# Side-chain replacements in a minibinder against a gene transfer agent family protein

A loop phenylalanine marks the binding site on this bacterial gene transfer agent family protein. With a proline and a leucine from a nearby helix, it forms a nonpolar patch bordered by charged residues.

Target sequence: MANKAKGIVKLNGDYSLRYTTNALVELEDAIGLTLPEILVRFERGGLGFKAIRTIVWAGLLHQFDNGDGTYDITQKEVGDLIDELGFEAVIEKAATALESAFPQSENKPNRETRRQGIEKN

Starting binder, 94 residues: GEEEVREMYEALRQIYSPPEAILFLIYLFRRAIREGEVDEGLAIADAATRFIAENPDAFKSPRGREVAEMFLEALREHSDELEEARRRRRRRRR

Folding the sequences together gives this model.
């Protein structure tokens, strides 16, 4: 699972969550809060169903990118998917995927590769 | 370490206000503690304390005060673990 798939977390055989930069932009826009606030509230239980569904929705966007700035998945479809897979299971996987998108020293433009000089291609 | 936390904070500040950047550090702090990385949590806590002190005007606003209070509550929730980590750090530096 590791640093693996760059933060990809499978929901089932058909769907996976990944919080790309574009996903995070869409998430902030859709909820109307900054990512730090979303993260803190997500962990502490301060978000409602709409925000939780939106977090899951954003994590799915990488699989539904039309390539023109639109995405081929709706909030309703995400809600139906959550119902099918189980609310607690999906939320746990979303939390895992979000955490893996932010290595402690990697939530910046670049990794700390320049600081440590150890990352070679 | 605290130097790495400062670099992260400065990068966050390119995108977010000081209160929002501290909110992210609160999230990372809680994650570190949950994962058993208490020394890393201590480093984040110490750095965030300094960053708030270094920019008092930003933390006098209603939002800034709210975030500072959230930070203090997070520290209070884990005060025993942090104190033990500080004691270990002092022993290792001998």
């Amino acid at each position: 699972m590791a640093n693996k798939a760059k933060g990809i977390v499978k929901l089932n055989g058909d769907y996976s969550l990944r919080y790309t930069t574009n996903a995070l932009v869409e998430l902030e826009d859709a909820i109307g809060l900054t990512l730090p606030e979303i993260l803190v509230r997500f962990e502490r239980g301060g978000l409602g169903f709409k925000a939780i569904r939106t977090i899951v929705w954003a994590g799915l966007l990488h699989q539904f990118d039309n390539g023109d700035g639109t995405y081929d998945i709706t909030q309703k479809e995400v809600g139906d998917l959550i119902d099918e897979l189980g609310f607690e299971a999906v939320i746990e996987k979303a939390a895992t995927a979000l955490e893996s998108a932010f290595p402690q020293s990697e939530n910046k433009p670049n990794r700390e590769t320049r600081r440590q000089g150890i990352e070679k291609n | 370490g605290e130097e790495e936390v400062r670099e992260m904070y400065e990068a966050l500040r390119q995108i977010y206000s000081p209160p929002e950047a501290i909110l992210f550090l609160i999230y990372l702090f809680r994650r570190a503690i949950r994962e058993g990385e208490v020394d890393e949590g201590l480093a984040i806590a110490d750095a965030a304390t300094r960053f708030i002190a270094e920019n008092p005007d930003a933390f006098k606003s209603p939002r800034g005060r709210e975030v500072a209070e959230m930070f203090l509550e997070a520290l209070r929730e884990h005060s025993d673990e942090l104190e033990e980590a500080r004691r270990r750090r002092r022993r290792r530096r001998r």

None of these binders has been made or assayed, and all structures and outcomes are computed. Each design is compared with the parent sequence, the best binder up to that point.

## Helix 2 and the preceding loop

The first replacement, R31H, changes a helix 2 arginine that lies against target E99 and hydrogen-bonds to its backbone. Predicted affinity after R31H stands below that of the parent sequence. Histidine still touches E99 but loses the hydrogen bond, perhaps for lack of reach.

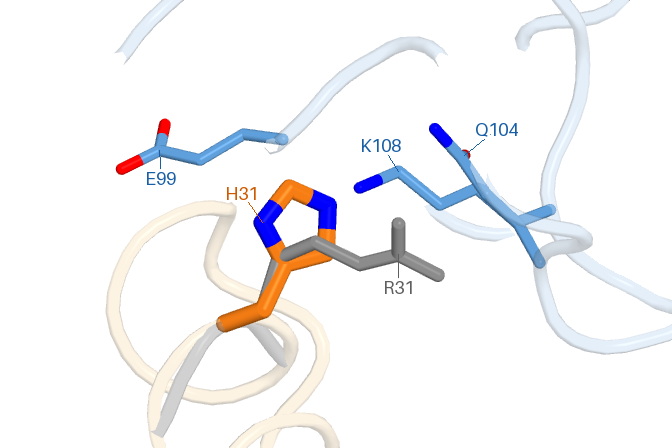
R31H near target E99, Q104 and K108, with the old side chain overlaid in gray, the new one in orange and target residues in blue. Each close-up shows one of several predicted models, with close polar atoms joined by dashes; the text goes by what most predictions agree on, which may be fewer bonds.

E20Y/I44M replaces a helix 2 glutamate that hydrogen-bonds to target T34 and a helix 3 isoleucine with no consistent target contact. Put simply, the pair is predicted to make the binder stick far less tightly. No reliable bound arrangement emerges. Losing the T34 bond may be responsible, although I44M could also disturb the binder's fold.

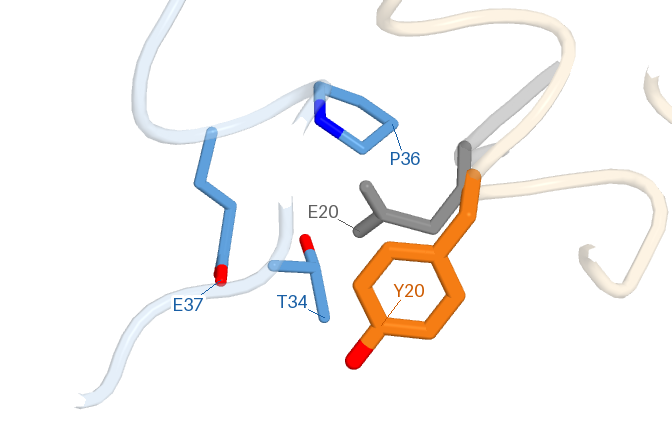
E20Y beside target T34, P36 and E37.

Y16S/L23N alters the loop tyrosine, which hydrogen-bonds to target E28 and rests on T34 and P36, and a helix 2 leucine lying against target P36 and E37. Probably, on the computed evidence, this leaves the binder holding the target much less tightly. Its placement becomes uncertain, plausibly because small polar side chains cover the proline poorly.

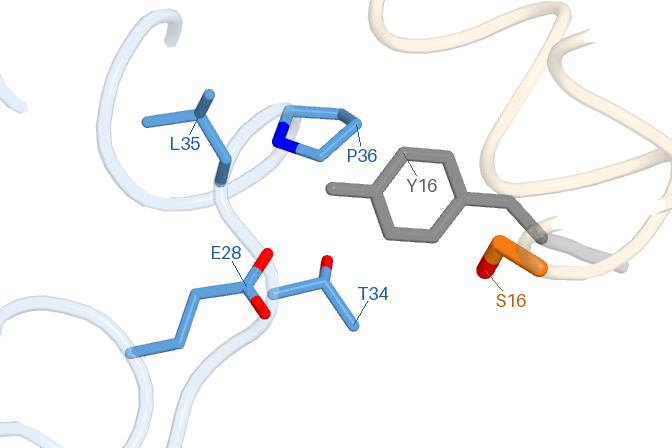
Y16S, overlaid on the earlier pose, with target E28, T34, L35 and P36.

## Around target F102

F24Q replaces the helix 2 ring that meets target P36, L39 and F102. Predicted affinity for the F24Q variant goes down. Glutamine loses L39, and the binder shifts, bringing its L12 and Y16 onto target F102 and its Y27 into a hydrogen bond with target E99. These gains apparently cannot offset putting a polar amide on a nonpolar patch.

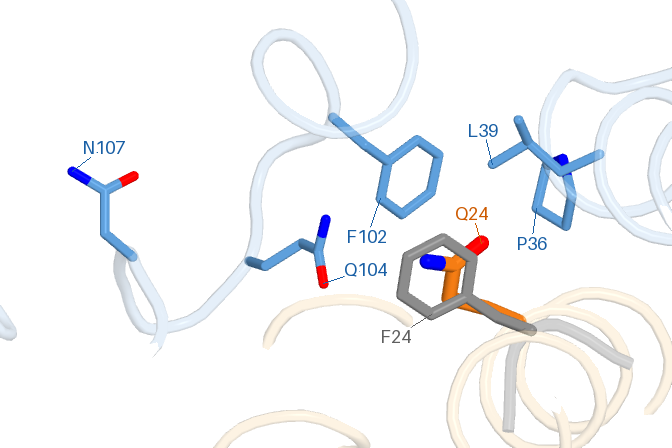
F24Q with target P36, L39 and F102.

L12A shortens a helix 1 leucine that has no persistent contact with the target. Computed affinity after L12A stands above that of the parent sequence, and the replacement is carried forward. In a shifted pose, binder A12 and Y16 touch target F102, binder Y27 hydrogen-bonds to target E99, and binder E77 loses its salt bridge to target R44. The smaller side chain may let F102 settle closer.

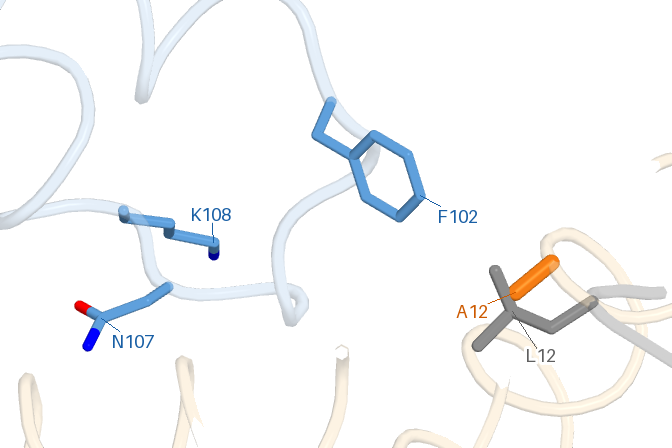
L12A near target F102, N107 and K108.

A11Q/F24Y changes a helix 1 alanine that grazes target P103 and adds a hydroxyl to the ring over target P36, L39 and F102. In short, the pair makes the modelled binder stick more tightly, and both replacements are kept. Y24 preserves the ring's contacts, Q11 brushes target P103, Q104, S105 and K108, and binder Y27 lets go of target E99. The contacts do not clearly explain the gain, and neither replacement can be credited alone.

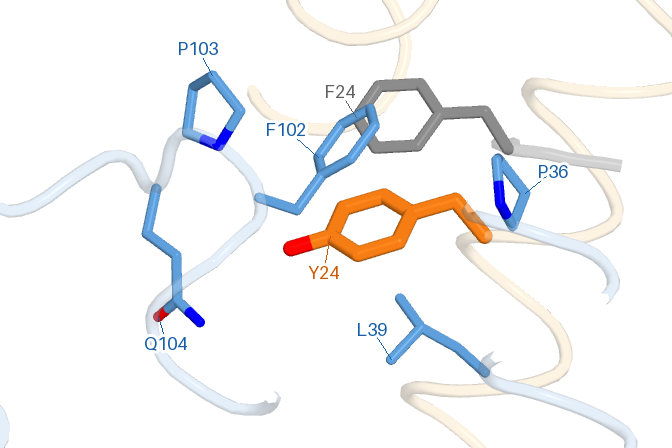
F24Y among target P36, L39, F102, P103 and Q104.

## Contacts with target P36 and E99

Y16D/R31K replaces the tyrosine that contacts target E28, T34, P36 and F102, along with the arginine resting on target E99. The likely result, as modelled, is a binder that holds the target far less tightly. No dependable pose is found. Lysine conserves the charge, so suspicion falls on the aspartate, which removes a ring and brings negative charge toward target E28.

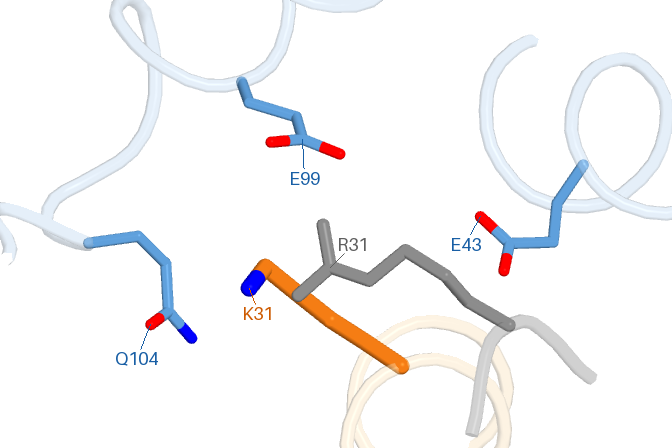
R31K with target E43, E99 and Q104.

A12Y/L23D changes the alanine at the edge of target F102 and the leucine covering target P36, E37 and V40. Predicted affinity for this variant drops sharply. The binder cannot be placed with confidence. Aspartate may be repelled by target E37, and tyrosine may crowd F102, but the effects are not separated.

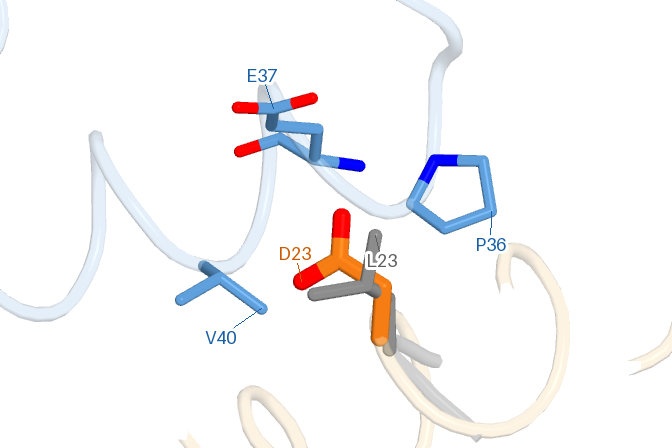
L23D, overlaid on the earlier pose, with target P36, E37 and V40.

## The charged rim and the target's tail

R30L/E37Y replaces a helix 2 arginine lying against target E43 and R44, and the binder's own E37, a loop residue with no regular target partner. Predicted affinity after R30L/E37Y stands above that of the parent sequence, which now takes on both replacements. L30 keeps the arginine's neighbors and Y37 reaches target K120, while binder E73 settles against target R44. Relief of the repulsion between binder R30 and target R44 is a plausible contributor.

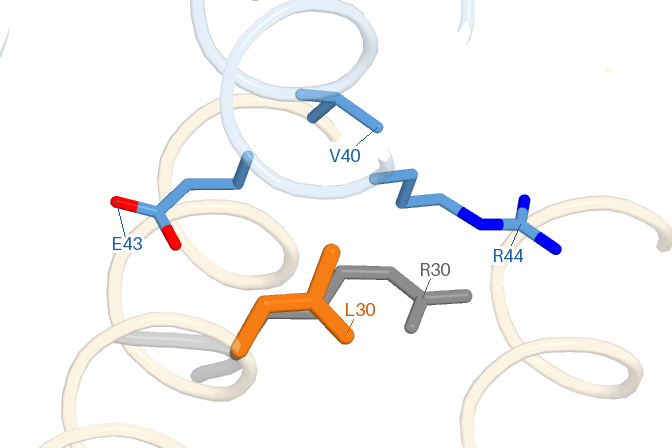
R30L beside target V40, E43 and R44.

E7R/Y37D reverses the charge of a helix 1 glutamate paired with target K108 and replaces the tyrosine on target K120. Put simply, the binder is expected to stick about as before, so the parent sequence is retained. Both contacts disappear, and a shift in pose lets binder R34 form a salt bridge with target E99. Either the lost contacts matter little or the new bridge compensates.

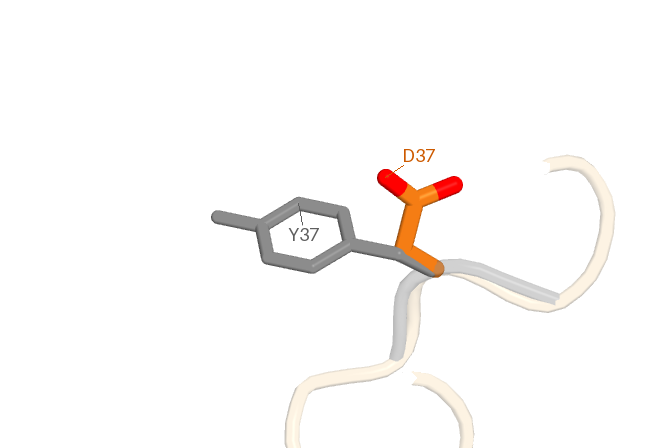
Y37D, with the old binder overlaid on the new pose and no target residue near enough to draw.

E35A/Y37G trims a helix 2 glutamate near the like-charged target E99 and removes the ring that touches target K120. Probably, by prediction, this leaves binding about as tight, and the pair is not adopted. The pose shifts, and neither new residue keeps a target contact. This again suggests that Y37 is dispensable, though reduced repulsion could mask its loss.

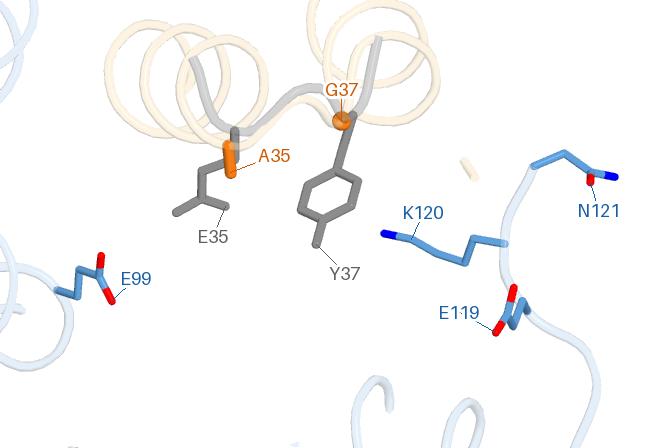
E35A/Y37G with target E99, E119, K120 and N121.

E40K reverses a charge on helix 3 that only skims target I118. Predicted affinity for the E40K variant stays about the same, and the parent sequence remains. Lysine finds no lasting partner, and binder Y37 leaves target K120. The target's tail seems to contribute little.

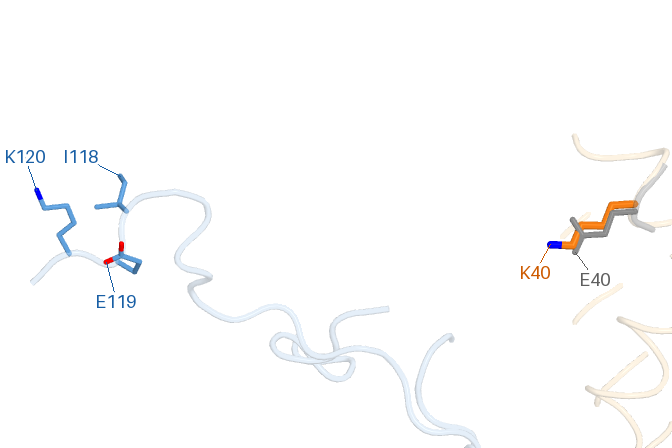
E40K near target I118, E119 and K120.

## The middle of helix 2

Q14K/Y27L changes a helix 1 glutamine without a stable target contact and the tyrosine spanning target L39, V40 and E43. Computed affinity after Q14K/Y27L stands far below that of the parent sequence. K14 gains no partner, and L27 misses target E43. Binder Y24 also loses target P36 and L39, and binder Y16 loses target T34, suggesting that the wider interface loosens.

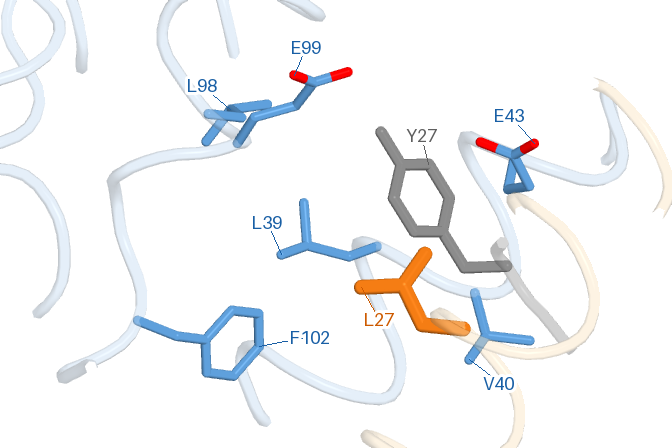
Y27L with target L39, V40, E43 and F102.

Y24F/Y27F removes the hydroxyls from Y24, over target P36, L39 and F102, and Y27, over target L39, V40 and E43. In plain terms, the pair is predicted to make the binder stick less tightly. The pose shifts: F24 loses target L39, while F27 gains target E99 and binder R31 forms a salt bridge with it. The hydroxyls may help position the rings, although which one matters is unresolved.

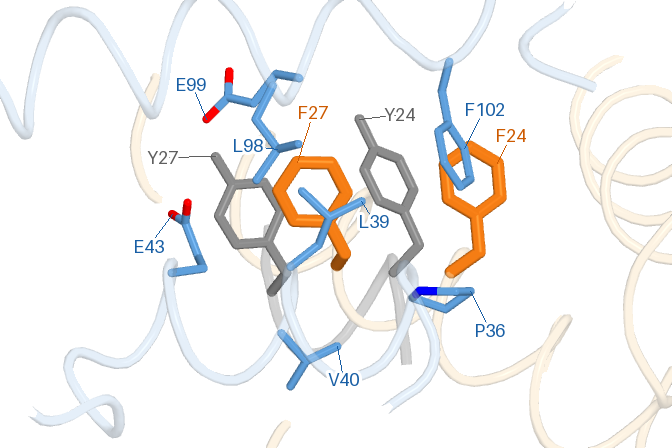
Y24F/Y27F with target P36, L39, V40, E43, E99 and F102.

Y27L alone puts a branched aliphatic side chain in place of the ring on target L39, V40 and E43. In all likelihood, according to the prediction, it leaves the binder bound far less tightly. Leucine keeps those neighbors, but the binder shifts and its Y24 comes off target P36 and L39. Y27L thus suffices for a large loss without Q14K, perhaps because the ring helps seat Y24.

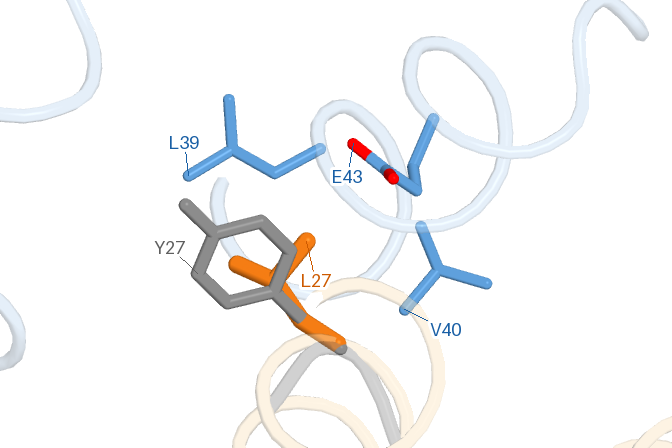
Y27L, with the old binder overlaid on the new pose, beside target L39, V40 and E43.

## Around target R44

L30I moves the branch point of the side chain resting on target E43 and R44. Predicted affinity for the L30I variant is essentially unchanged, and leucine stays. Isoleucine keeps R44 but loses E43, while binder E35 and Y37 engage target R115 and binder R31 nears the like-charged target R111. Either nonpolar isomer appears adequate.

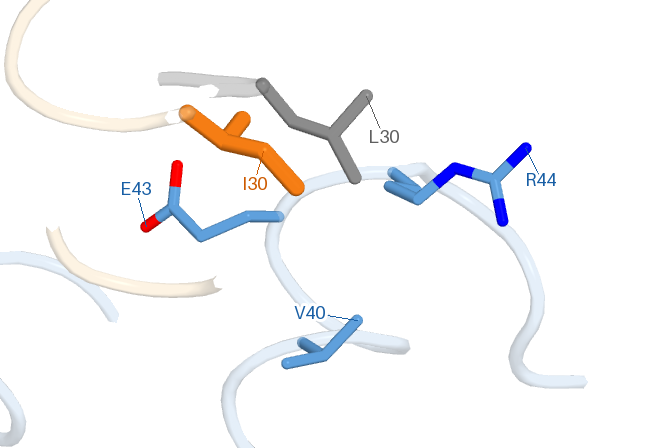
L30I beside target V40, E43 and R44.

E73D shortens a helix 5 glutamate that lies against target R44 and forms a salt bridge with it. Modelled affinity after E73D stands roughly level with that of the parent sequence, which is kept. Aspartate only just reaches R44, so this bridge appears to add little.

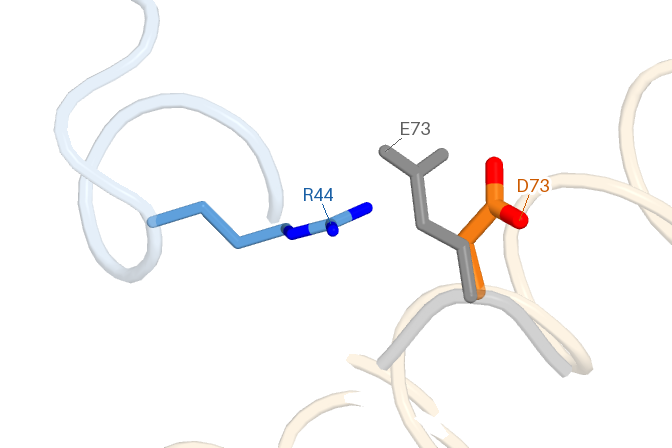
E73D with target R44.

## The interface as a whole

The best design carries A11Q/L12A/F24Y/R30L/E37Y. It is predicted to bind far better than the starting binder, and its interface is modelled with confidence.

Best sequence: GEEEVREMYEQARQIYSPPEAILYLIYLFLRAIREGYVDEGLAIADAATRFIAENPDAFKSPRGREVAEMFLEALREHSDELEEARRRRRRRRR

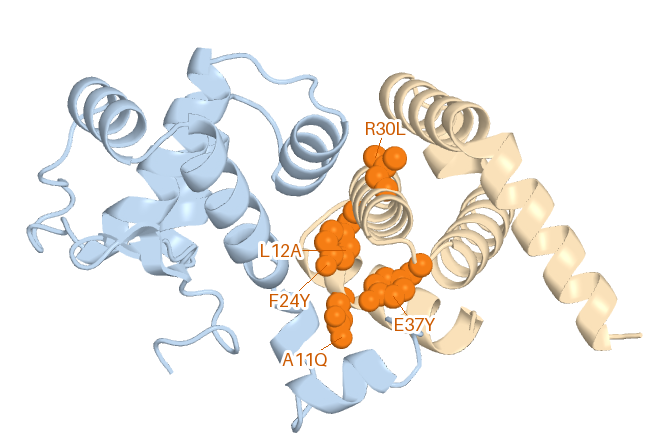
The whole complex, with the target in pale blue, the binder in pale orange and side chains that differ from the start as orange spheres.

The predictions favor aromatic and nonpolar cover over target P36, L39, V40 and F102, supplied by binder Y16, L23, Y24 and Y27. Support is most direct at positions 24 and 27, where glutamine and leucine, respectively, each lower predicted affinity alone, and paired tyrosines outperform paired phenylalanines. Small polar or acidic residues at 16 and 23 are disfavored, as is tyrosine in place of the hydrogen-bonding E20, though each appears only alongside another replacement.

Around this core, the predictions favor a small residue at binder position 12, arginine over histidine at 31, and probably an uncharged aliphatic residue at 30, beside target R44. Binder positions 7, 35, 37, 40 and 73 tolerate the replacements tried. The changes most to be avoided are those that strip rings or nonpolar bulk from the central patch.